This site asks a binder to suit several kinds of chemistry at once. On the target, a thermonuclease family protein from Alphaproteobacteria, greasy side chains lie close to acids, an arginine and exposed backbone. Covering the grease is favorable, but polar groups buried along with it need partners to replace the water they lose.

Target sequence: MTCIVDGDTFWLDGQKVRVADINTPEISRPRCALEKAKGDKATARMMQLLNQGPFELARNGRDEDRHGRKLRIVMRGGQSLGDTLIQEGLAEPWIGRRKNWC

Starting nanobody (VHH): QVQLVESGGGLVQAGGSLRLSCAASGFAFSSQNMWWYRQAPGKEREWVAAISNDGGSTWYADSVKGRFTISRDNAKNTVYLQMNSLKPEDTAVYYCNVLAPIAPNEFARYWGQGTQVTVSA

Co-folded model of the target and the binder:
């Protein structure tokens, strides 16, 4: 069972997955209205992409972050769903720190 | 070992054109989408353009749409960025990028060294 948390985080079969290759805007504690609006769009779009069909979870280095979330790249047909969000303006590449979306 | 080497940057006047190249090796180039990013001084790295593995689909950031064209030559393992109608705001280091398999069920993202583009008023 897949349950979305936000544009770069979801639950799969009882495991919380952090999409390792991207950063999306925060929706729980946004820094500004623009961040909230983009975050809501990214969340809806990731949910849509995850529901379109089967996907694979691939590693990108270490298995978990410090919060116990599984760090995974979400792949479909050899392509990253995170990259799809970047192409749509709803995510940025992960650079090791949170991005300021304002 | 994955390597990406950008070239073609330089100094150009506003309204001018440049063509960037990115030579790739160490992975199955024709199996992977390719990406261009840029980073202006004091700013975060931002996405510019992407092209599908077979070249059949292209995507552009709104800020470059209509001015930049991404293309690829799979026989030469090279991706290109044609930049027309350049503006001072396009001044940045330009990087090519790939998400490449490094082991069964494991991927890593690779970046080139970048090539400087400077657009004078």
């Amino acid at each position: 069972m897949t349950c979305i948390v936000d544009g770069d985080t979801f639950w799969l079969d009882g495991q919380k997955v952090r999409v390792a290759d991207i950063n999306t805007p925060e929706i729980s504690r946004p820094r500004c209205a623009l961040e909230k609006a983009k975050g809501d769009k990214a969340t809806a779009r990731m949910m849509q992409l995850l529901n379109q069909g089967p996907f694979e979870l691939a590693r990108n280095g270490r298995d978990e972050d410090r919060h116990g979330r599984k760090l995974r790249i979400v792949m479909r047909g050899g392509q990253s769903l995170g990259d799809t969000l970047i192409q749509e303006g709803l995510a940025e590449p992960w650079i090791g720190r949170r991005k300021n979306w304002c | 070992q994955v390597q990406l080497v950008e070239s073609g940057g330089g100094l150009v006047q506003a309204g001018g054109s440049l063509r960037l190249s990115c030579a790739a090796s160490g992975f199955a180039f024709s199996s992977q989408n390719m990406w261009w990013y840029r980073q202006a001084p004091g700013k975060e790295r931002e996405w510019v353009a992407a092209i599908s593995n077979d070249g059949g689909s292209t995507w552009y950031a709104d800020s470059v749409k209509g001015r930049f064209t991404i293309s690829r030559d799979n026989a030469k393992n090279t991706v290109y960025l044609q930049m027309n109608s350049l503006k001072p705001e396009d001044t940045a280091v330009y990087y090519c990028n790939v998400l490449a398999p490094i082991a069964p069920n494991e991927f890593a993202r690779y970046w080139g060294q970048g090539t400087q583009v400077t657009v004078s008023a």

Every structure and outcome here is computed, and nothing has been measured. Each variant makes one or two swaps in the working design, the best binder so far. Residues are numbered sequentially along each chain, without an antibody numbering scheme.

## Leu99 to Met

Q: The binder's Leu99, in the CDR3 loop, rests against the target's Ile73. Is swapping it to Met likely to hurt the interaction?

A: Yes, it is predicted to hurt badly. The variant has no reliable docked position. Met is also greasy, so the trouble may be shape: a flexible, unbranched chain replaces a compact, branched one.

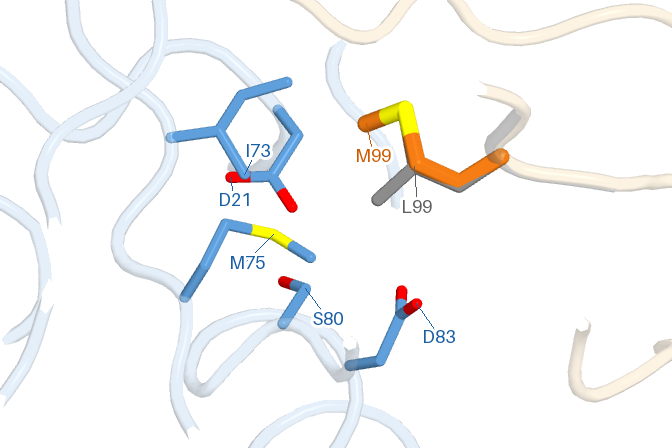
Leu99 to Met, overlaid on the earlier pose near the target's Asp21, Ile73 and Met75, with the old side chain gray, the new one orange and target residues blue. Only one of the repeated predictions is pictured each time, with dashes for its possible hydrogen bonds; the description keeps to bonds found in a majority of the models.

## Ser31 to Leu, Asn105 to Asp

Q: Ser31 in CDR1 has no lasting target contact. Asn105 in CDR3 touches the target's Ala58 and hydrogen-bonds to the backbone of Leu57 and Arg59. Do these swaps make a weaker binder?

A: Yes, much weaker in the prediction. No convincing complex emerges, and the two swaps' effects cannot be separated.

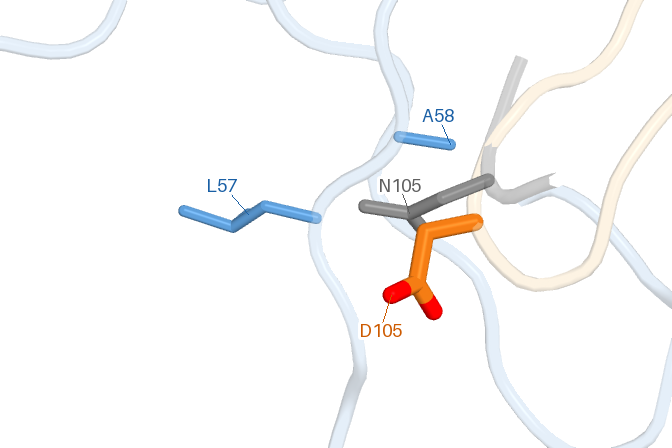
Asn105 to Asp, beside the target's Leu57 and Ala58.

## Glu106 to Thr

Q: Glu106 in CDR3 lies against the target's Arg59. Does Thr leave binding better or worse?

A: Far worse, as modelled, with no dependable pose. Thr is short and neutral, so it probably loses both reach and electrostatic attraction to the arginine.

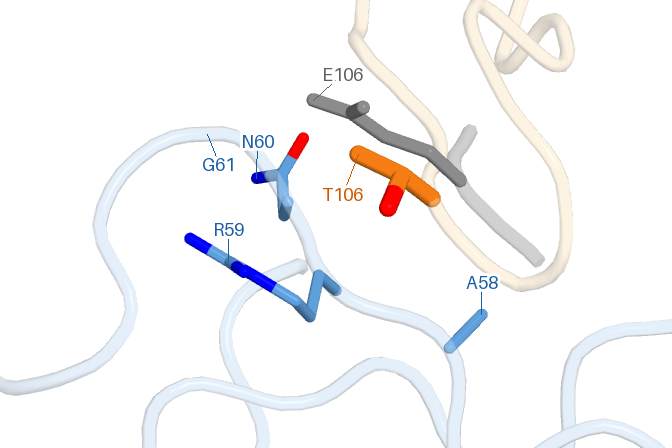
Glu106 to Thr, near the target's Arg59, Asn60 and Gly61.

## Gln32 to Tyr, Asn105 to Trp

Q: Gln32 in CDR1 makes no steady contact, while Asn105 sits along the target's Leu57 to Arg59. Would these aromatics help or hurt?

A: They are predicted to hurt. The binder's placement becomes uncertain. Trp may crowd the target's backbone, though Tyr could equally be responsible.

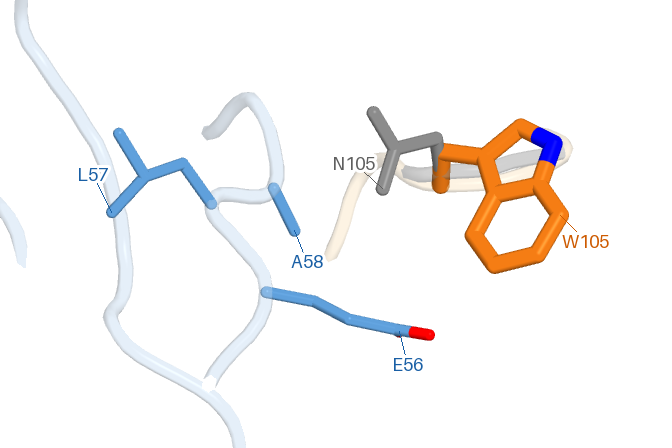
Asn105 to Trp, overlaid on the earlier pose by the target's Glu56, Leu57 and Ala58.

## Gln32 to His, Glu106 to Trp

Q: Gln32 has no regular partner, and Glu106 leans on the target's Arg59. Does this version improve on the working design?

A: No, computed binding declines steeply, and docking is again unresolved. Losing the acid beside Arg59 is a plausible cause, as with Thr, but His32 may contribute.

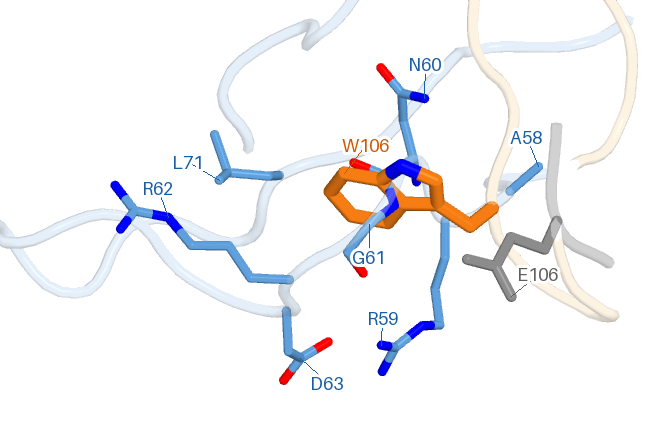
Glu106 to Trp, overlaid on the earlier pose near the target's Arg59, Gly61 and Arg62.

## Trp35 to Asn

Q: Trp35 in CDR1 presses on Asp83 and Gln87 of a target helix. Would ordering the Asn variant get us a better binder?

A: Yes, a far better one by prediction, and it becomes the working design. Asn35 only grazes those residues. Both are polar, so a small amide may spare them the cost of being covered by a large, mostly nonpolar ring.

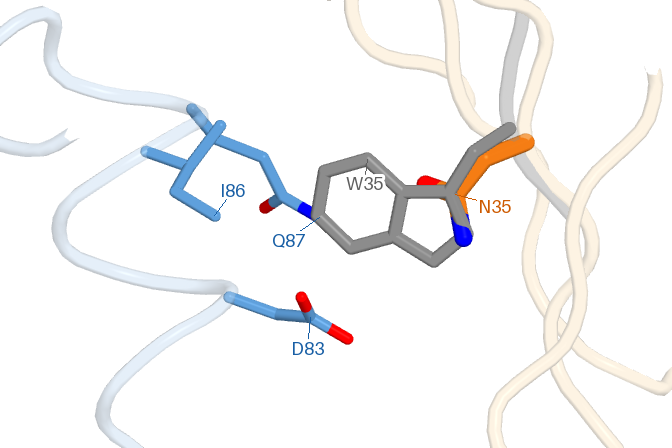
Trp35 to Asn, facing the target's Asp83, Ile86 and Gln87.

## Asn105 to Ser

Q: Asn105 touches the target's Ala58 and bonds to the backbone of Leu57 and Arg59. Is Ser likely to hurt?

A: No, the predicted interaction stays about the same, so Asn remains. Ser keeps only the backbone-to-backbone bond with Arg59, suggesting that the other contacts add little.

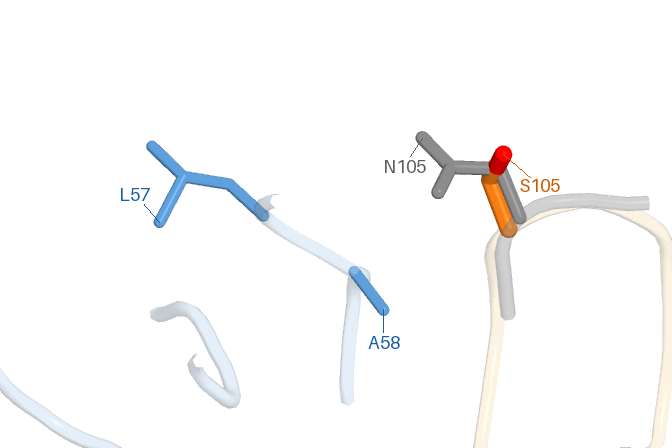
Asn105 to Ser, next to the target's Leu57 and Ala58.

## Phe107 to Met, Ala108 to Lys

Q: In CDR3, Phe107 covers the target's Ala58 and Met75, and its backbone bonds to Arg59 and Asn60. Ala108 just brushes Asn60. Do these swaps weaken binding?

A: No, modelled binding is stronger, and both are carried forward. Met107 keeps the same contacts, Lys108 still hardly reaches Asn60, and the binder's Asn105 lets go of Leu57 and Ala58. The contacts do not explain the gain, and neither swap can claim it alone.

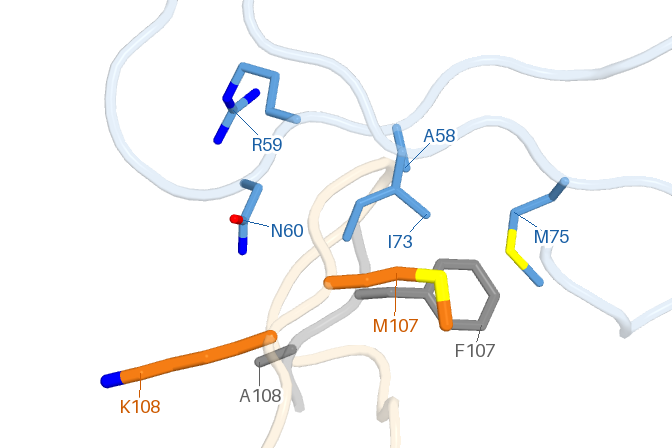
Phe107 to Met and Ala108 to Lys, near the target's Ala58, Arg59, Asn60 and Met75.

## Asn35 to Ile, Arg109 to Phe

Q: Asn35 skims the target's Asp83 and Gln87, while Arg109 in CDR3 forms salt bridges with Asp21 and Asp83. Is binding better or worse with these swaps?

A: Much worse in the calculation, with no trustworthy pose. Both put grease beside target acids and Phe cannot form salt bridges, so either may be costly.

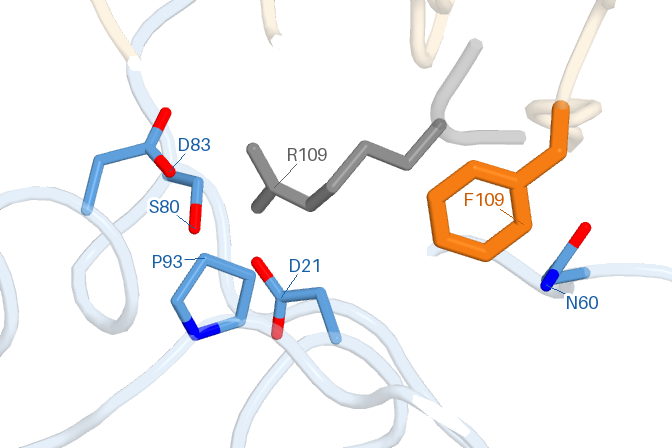
Arg109 to Phe, near the target's Asp21, Asp83 and Pro93.

## Asn105 to His, Arg109 to Pro

Q: Asn105 pairs its backbone with the target's Arg59, and Arg109 bridges Asp21 and Asp83. Would these swaps help or hurt?

A: They are expected to hurt greatly. The binder docks differently, with His105 bonding to the backbone of the target's Leu57 and Pro109 against its Asn51 and Gly53. Losing the salt bridges may release the original pose, although His and proline's rigidity could also matter.

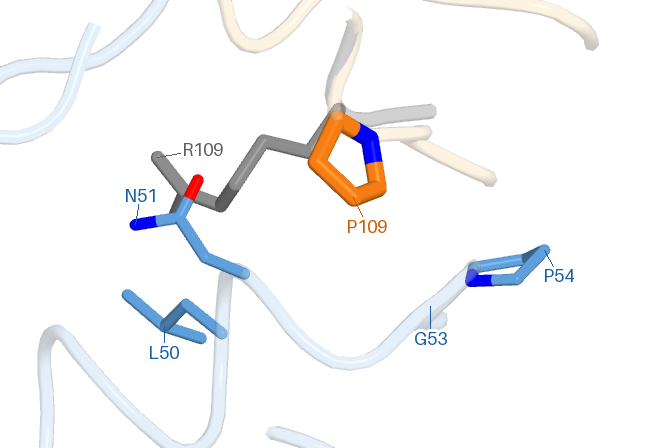
Arg109 to Pro, with the old binder overlaid on the new pose near the target's Asn51 and Gly53.

## Ala50 to Tyr

Q: Ala50 in CDR2 scarcely meets the target's Gln87. Does Tyr improve binding?

A: No, predicted binding falls sharply. Tyr50 hydrogen-bonds to the target's Gln79 and rests on Gln87, but the binder's Met107 comes away from the target's Met75. The ring may prop the interface open, trading hydrophobic packing for polar contact.

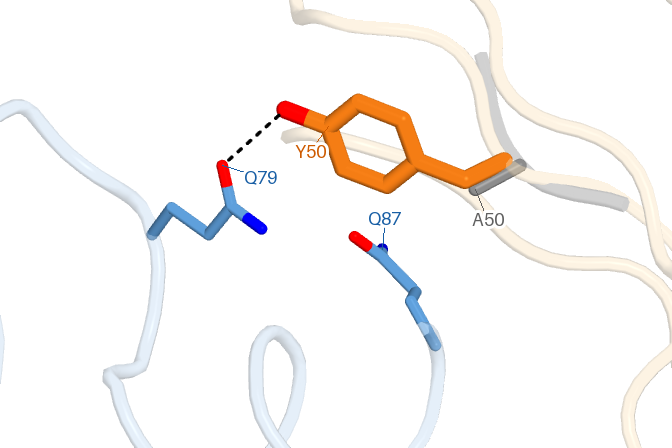
Ala50 to Tyr, beside the target's Gln79 and Gln87.

## Arg109 to Trp

Q: Arg109 pairs with the target's Asp21 and Asp83. Would ordering Trp here give a better binder?

A: No, the expected result is a far worse one, without a settled pose. This swap isolates the position, and suggests that bulk cannot replace a positive charge between the acids.

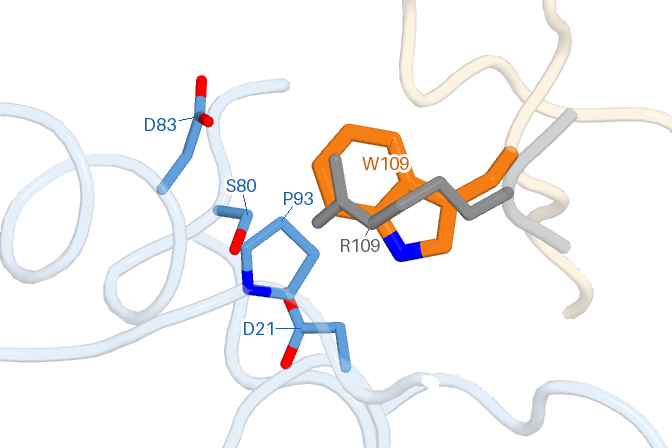
Arg109 to Trp, near the target's Asp21, Ser80, Asp83 and Pro93.

## Glu106 to Asp, Met107 to Asn

Q: In the working design, Glu106 lies along the target's Arg59, salt-bridges to it and bonds to the Gly61 backbone. Met107 covers Ala58 and Met75, with backbone bonds to Arg59 and Asn60. Are these swaps likely to hurt?

A: Yes, severely, according to the prediction. The hydrogen bonds survive, but the shorter Asp loses the salt bridge and polar Asn leaves the greasy patch. Either loss could matter. The binder's Trp59 gains contact with Gln87 and its Asn105 with Ala58, evidently without compensating.

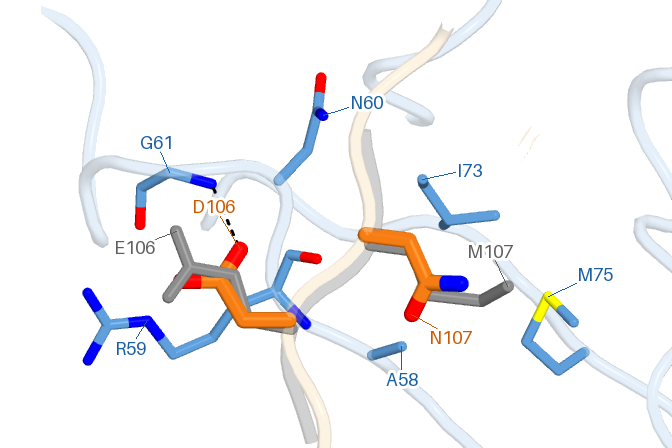
Glu106 to Asp and Met107 to Asn, near the target's Ala58, Arg59, Gly61 and Met75.

## Trp59 to Leu

Q: The binder's Trp59, in CDR2, makes only glancing contact with the target's Gln87. Does Leu weaken binding?

A: No, computed binding is essentially unchanged, and Trp stays. Leu settles against Gln87, but a nonpolar touch on an amide probably offers little.

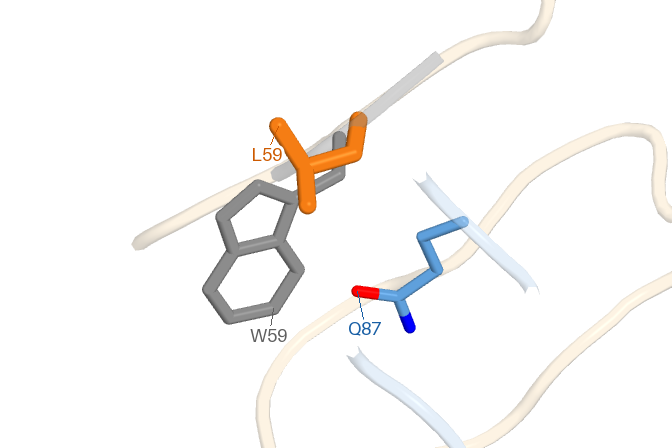
Trp59 to Leu, beside the target's Gln87.

## Leu99 to Ile

Q: Leu99 still rests on the target's Ile73. Is binding better or worse with Ile?

A: Better, as predicted, and Ile joins the working design. It touches both Ile73 and Asp21. Meanwhile the binder's Asn33 engages the target's Gly78 and Gln79, and its framework Glu44 leaves the target's Lys99. Branching nearer the backbone may seat the binder more snugly, consistent with unbranched Met faring poorly.

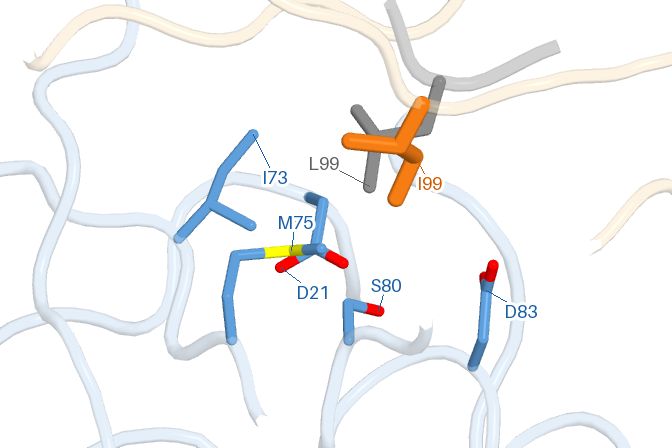
Leu99 to Ile, near the target's Asp21, Ile73 and Met75.

## Asn35 to Leu

Q: Asn35 lies just within reach of the target's Asp83 and Gln87. Would Leu help or hurt?

A: It hurts modelled binding. Leu packs against Asp83, probably shielding the charge from water without offering a hydrogen bond. That fits the earlier gain from removing Trp.

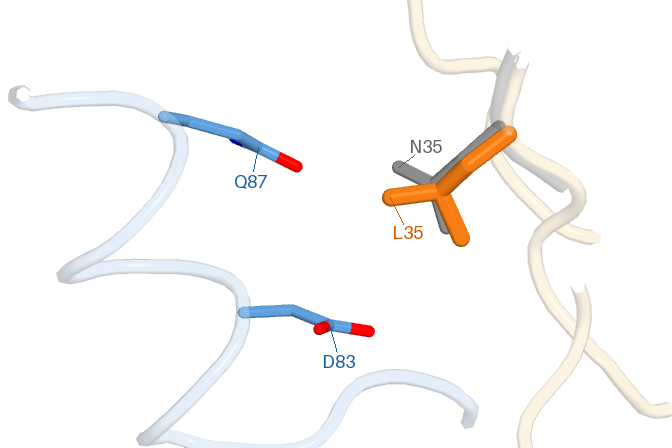
Asn35 to Leu, facing the target's Asp83 and Gln87.

## Asn33 to Asp

Q: Asn33 in CDR1 nestles against the target's Gly78 and Gln79, pairing backbones with the former and hydrogen-bonding to the latter. Does Asp improve binding?

A: No, predicted binding declines. The packing and backbone bond persist, but the Gln79 bond disappears, even as the binder's Asn35 gains one to Gln87. Asp's side chain cannot donate a hydrogen bond as Asn's can, which may explain the loss.

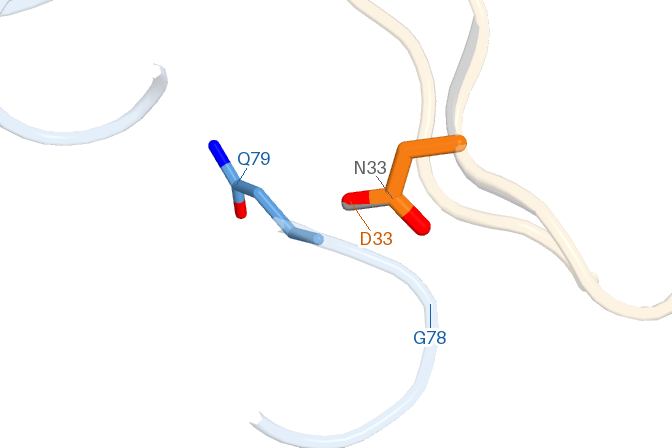
Asn33 to Asp, beside the target's Gly78 and Gln79.

## Asn53 to Asp

Q: The binder's Asn53, in CDR2, lightly touches the target's Gly78. Would ordering Asp give a better binder?

A: No, a much worse one in the prediction, with no credible docking. So faint a contact does not explain this, though a negative charge may sit poorly near the target loop's backbone oxygens.

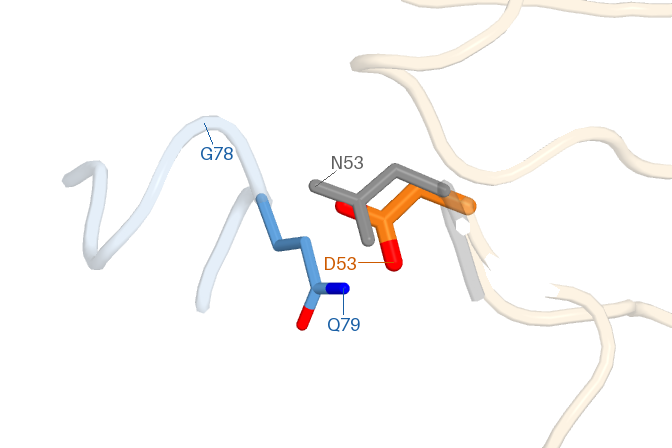
Asn53 to Asp, near the target's Gly78 and Gln79.

## Pro101 to Lys, Asn105 to Asp

Q: Pro101 in CDR3 has no consistent target contact, and Asn105 pairs backbones with the target's Arg59. Are these swaps likely to hurt?

A: No, they are predicted to help, and both are kept. Lys101 finds no steady partner and Asp105 keeps the same bond, so the contacts leave the gain unexplained. Asp105 also appeared in the much weaker Ser31 to Leu variant, so that outcome may have come from Leu31 or the different background.

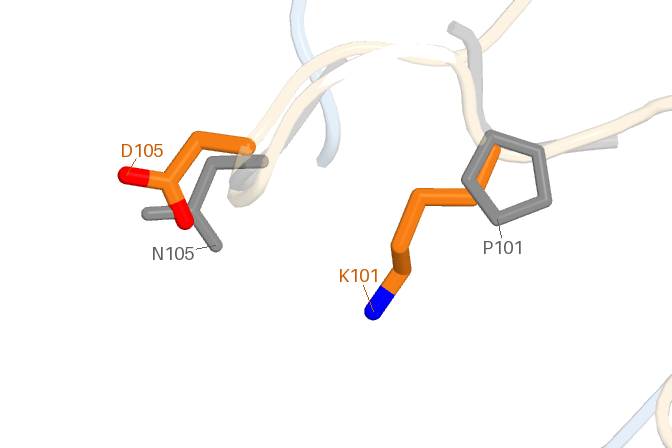
Pro101 to Lys and Asn105 to Asp, with no target residue close enough to draw.

## What this target wants

That last variant is the best overall, with a confidently modelled interface and far better predicted binding than the start. It carries Trp35 to Asn, Leu99 to Ile, Pro101 to Lys, Asn105 to Asp, Phe107 to Met and Ala108 to Lys.

Final sequence: QVQLVESGGGLVQAGGSLRLSCAASGFAFSSQNMNWYRQAPGKEREWVAAISNDGGSTWYADSVKGRFTISRDNAKNTVYLQMNSLKPEDTAVYYCNVIAKIAPDEMKRYWGQGTQVTVSA

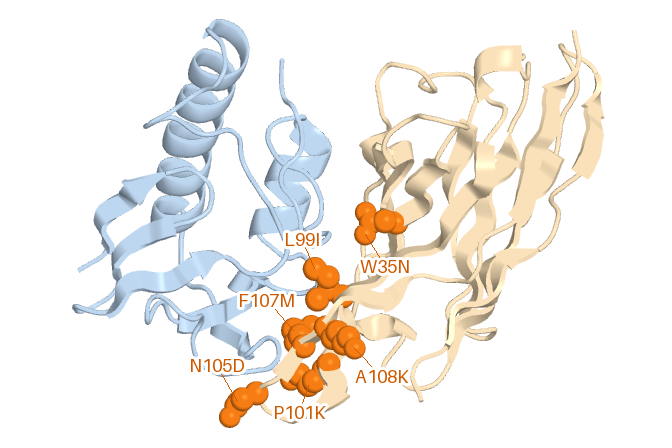
The final complex, with the target pale blue, the binder pale orange and side chains that differ from the start as orange spheres.

The predictions favor a CDR3 that matches the site's charges and covers its grease. The binder's Arg109 pairs with the target's Asp21 and Asp83, and Glu106 reaches the target's Arg59. Position 107 suits a hydrophobic side chain over Ala58 and Met75, and position 99 a branched one, preferably Ile, against Ile73. Binder residues 105 and 107 pair backbones with Arg59, and 105 accepts several small polar side chains.

Elsewhere, the predictions favor neutral amides: Asn33 against the target's Gly78 and Gln79, and Asn35 facing Asp83 and Gln87. The framework's Tyr37, Trp47 and Trp111 between them cover the target's Ile86, Gln87 and Pro93, though none was varied.

They argue against removing the charges at binder positions 106 and 109, and against grease at 35, a large ring at 50, Met at 99 or Asp at 33 or 53. Extra contact alone is a poor guide here, since the largest predicted gain comes from a swap that touches the target less.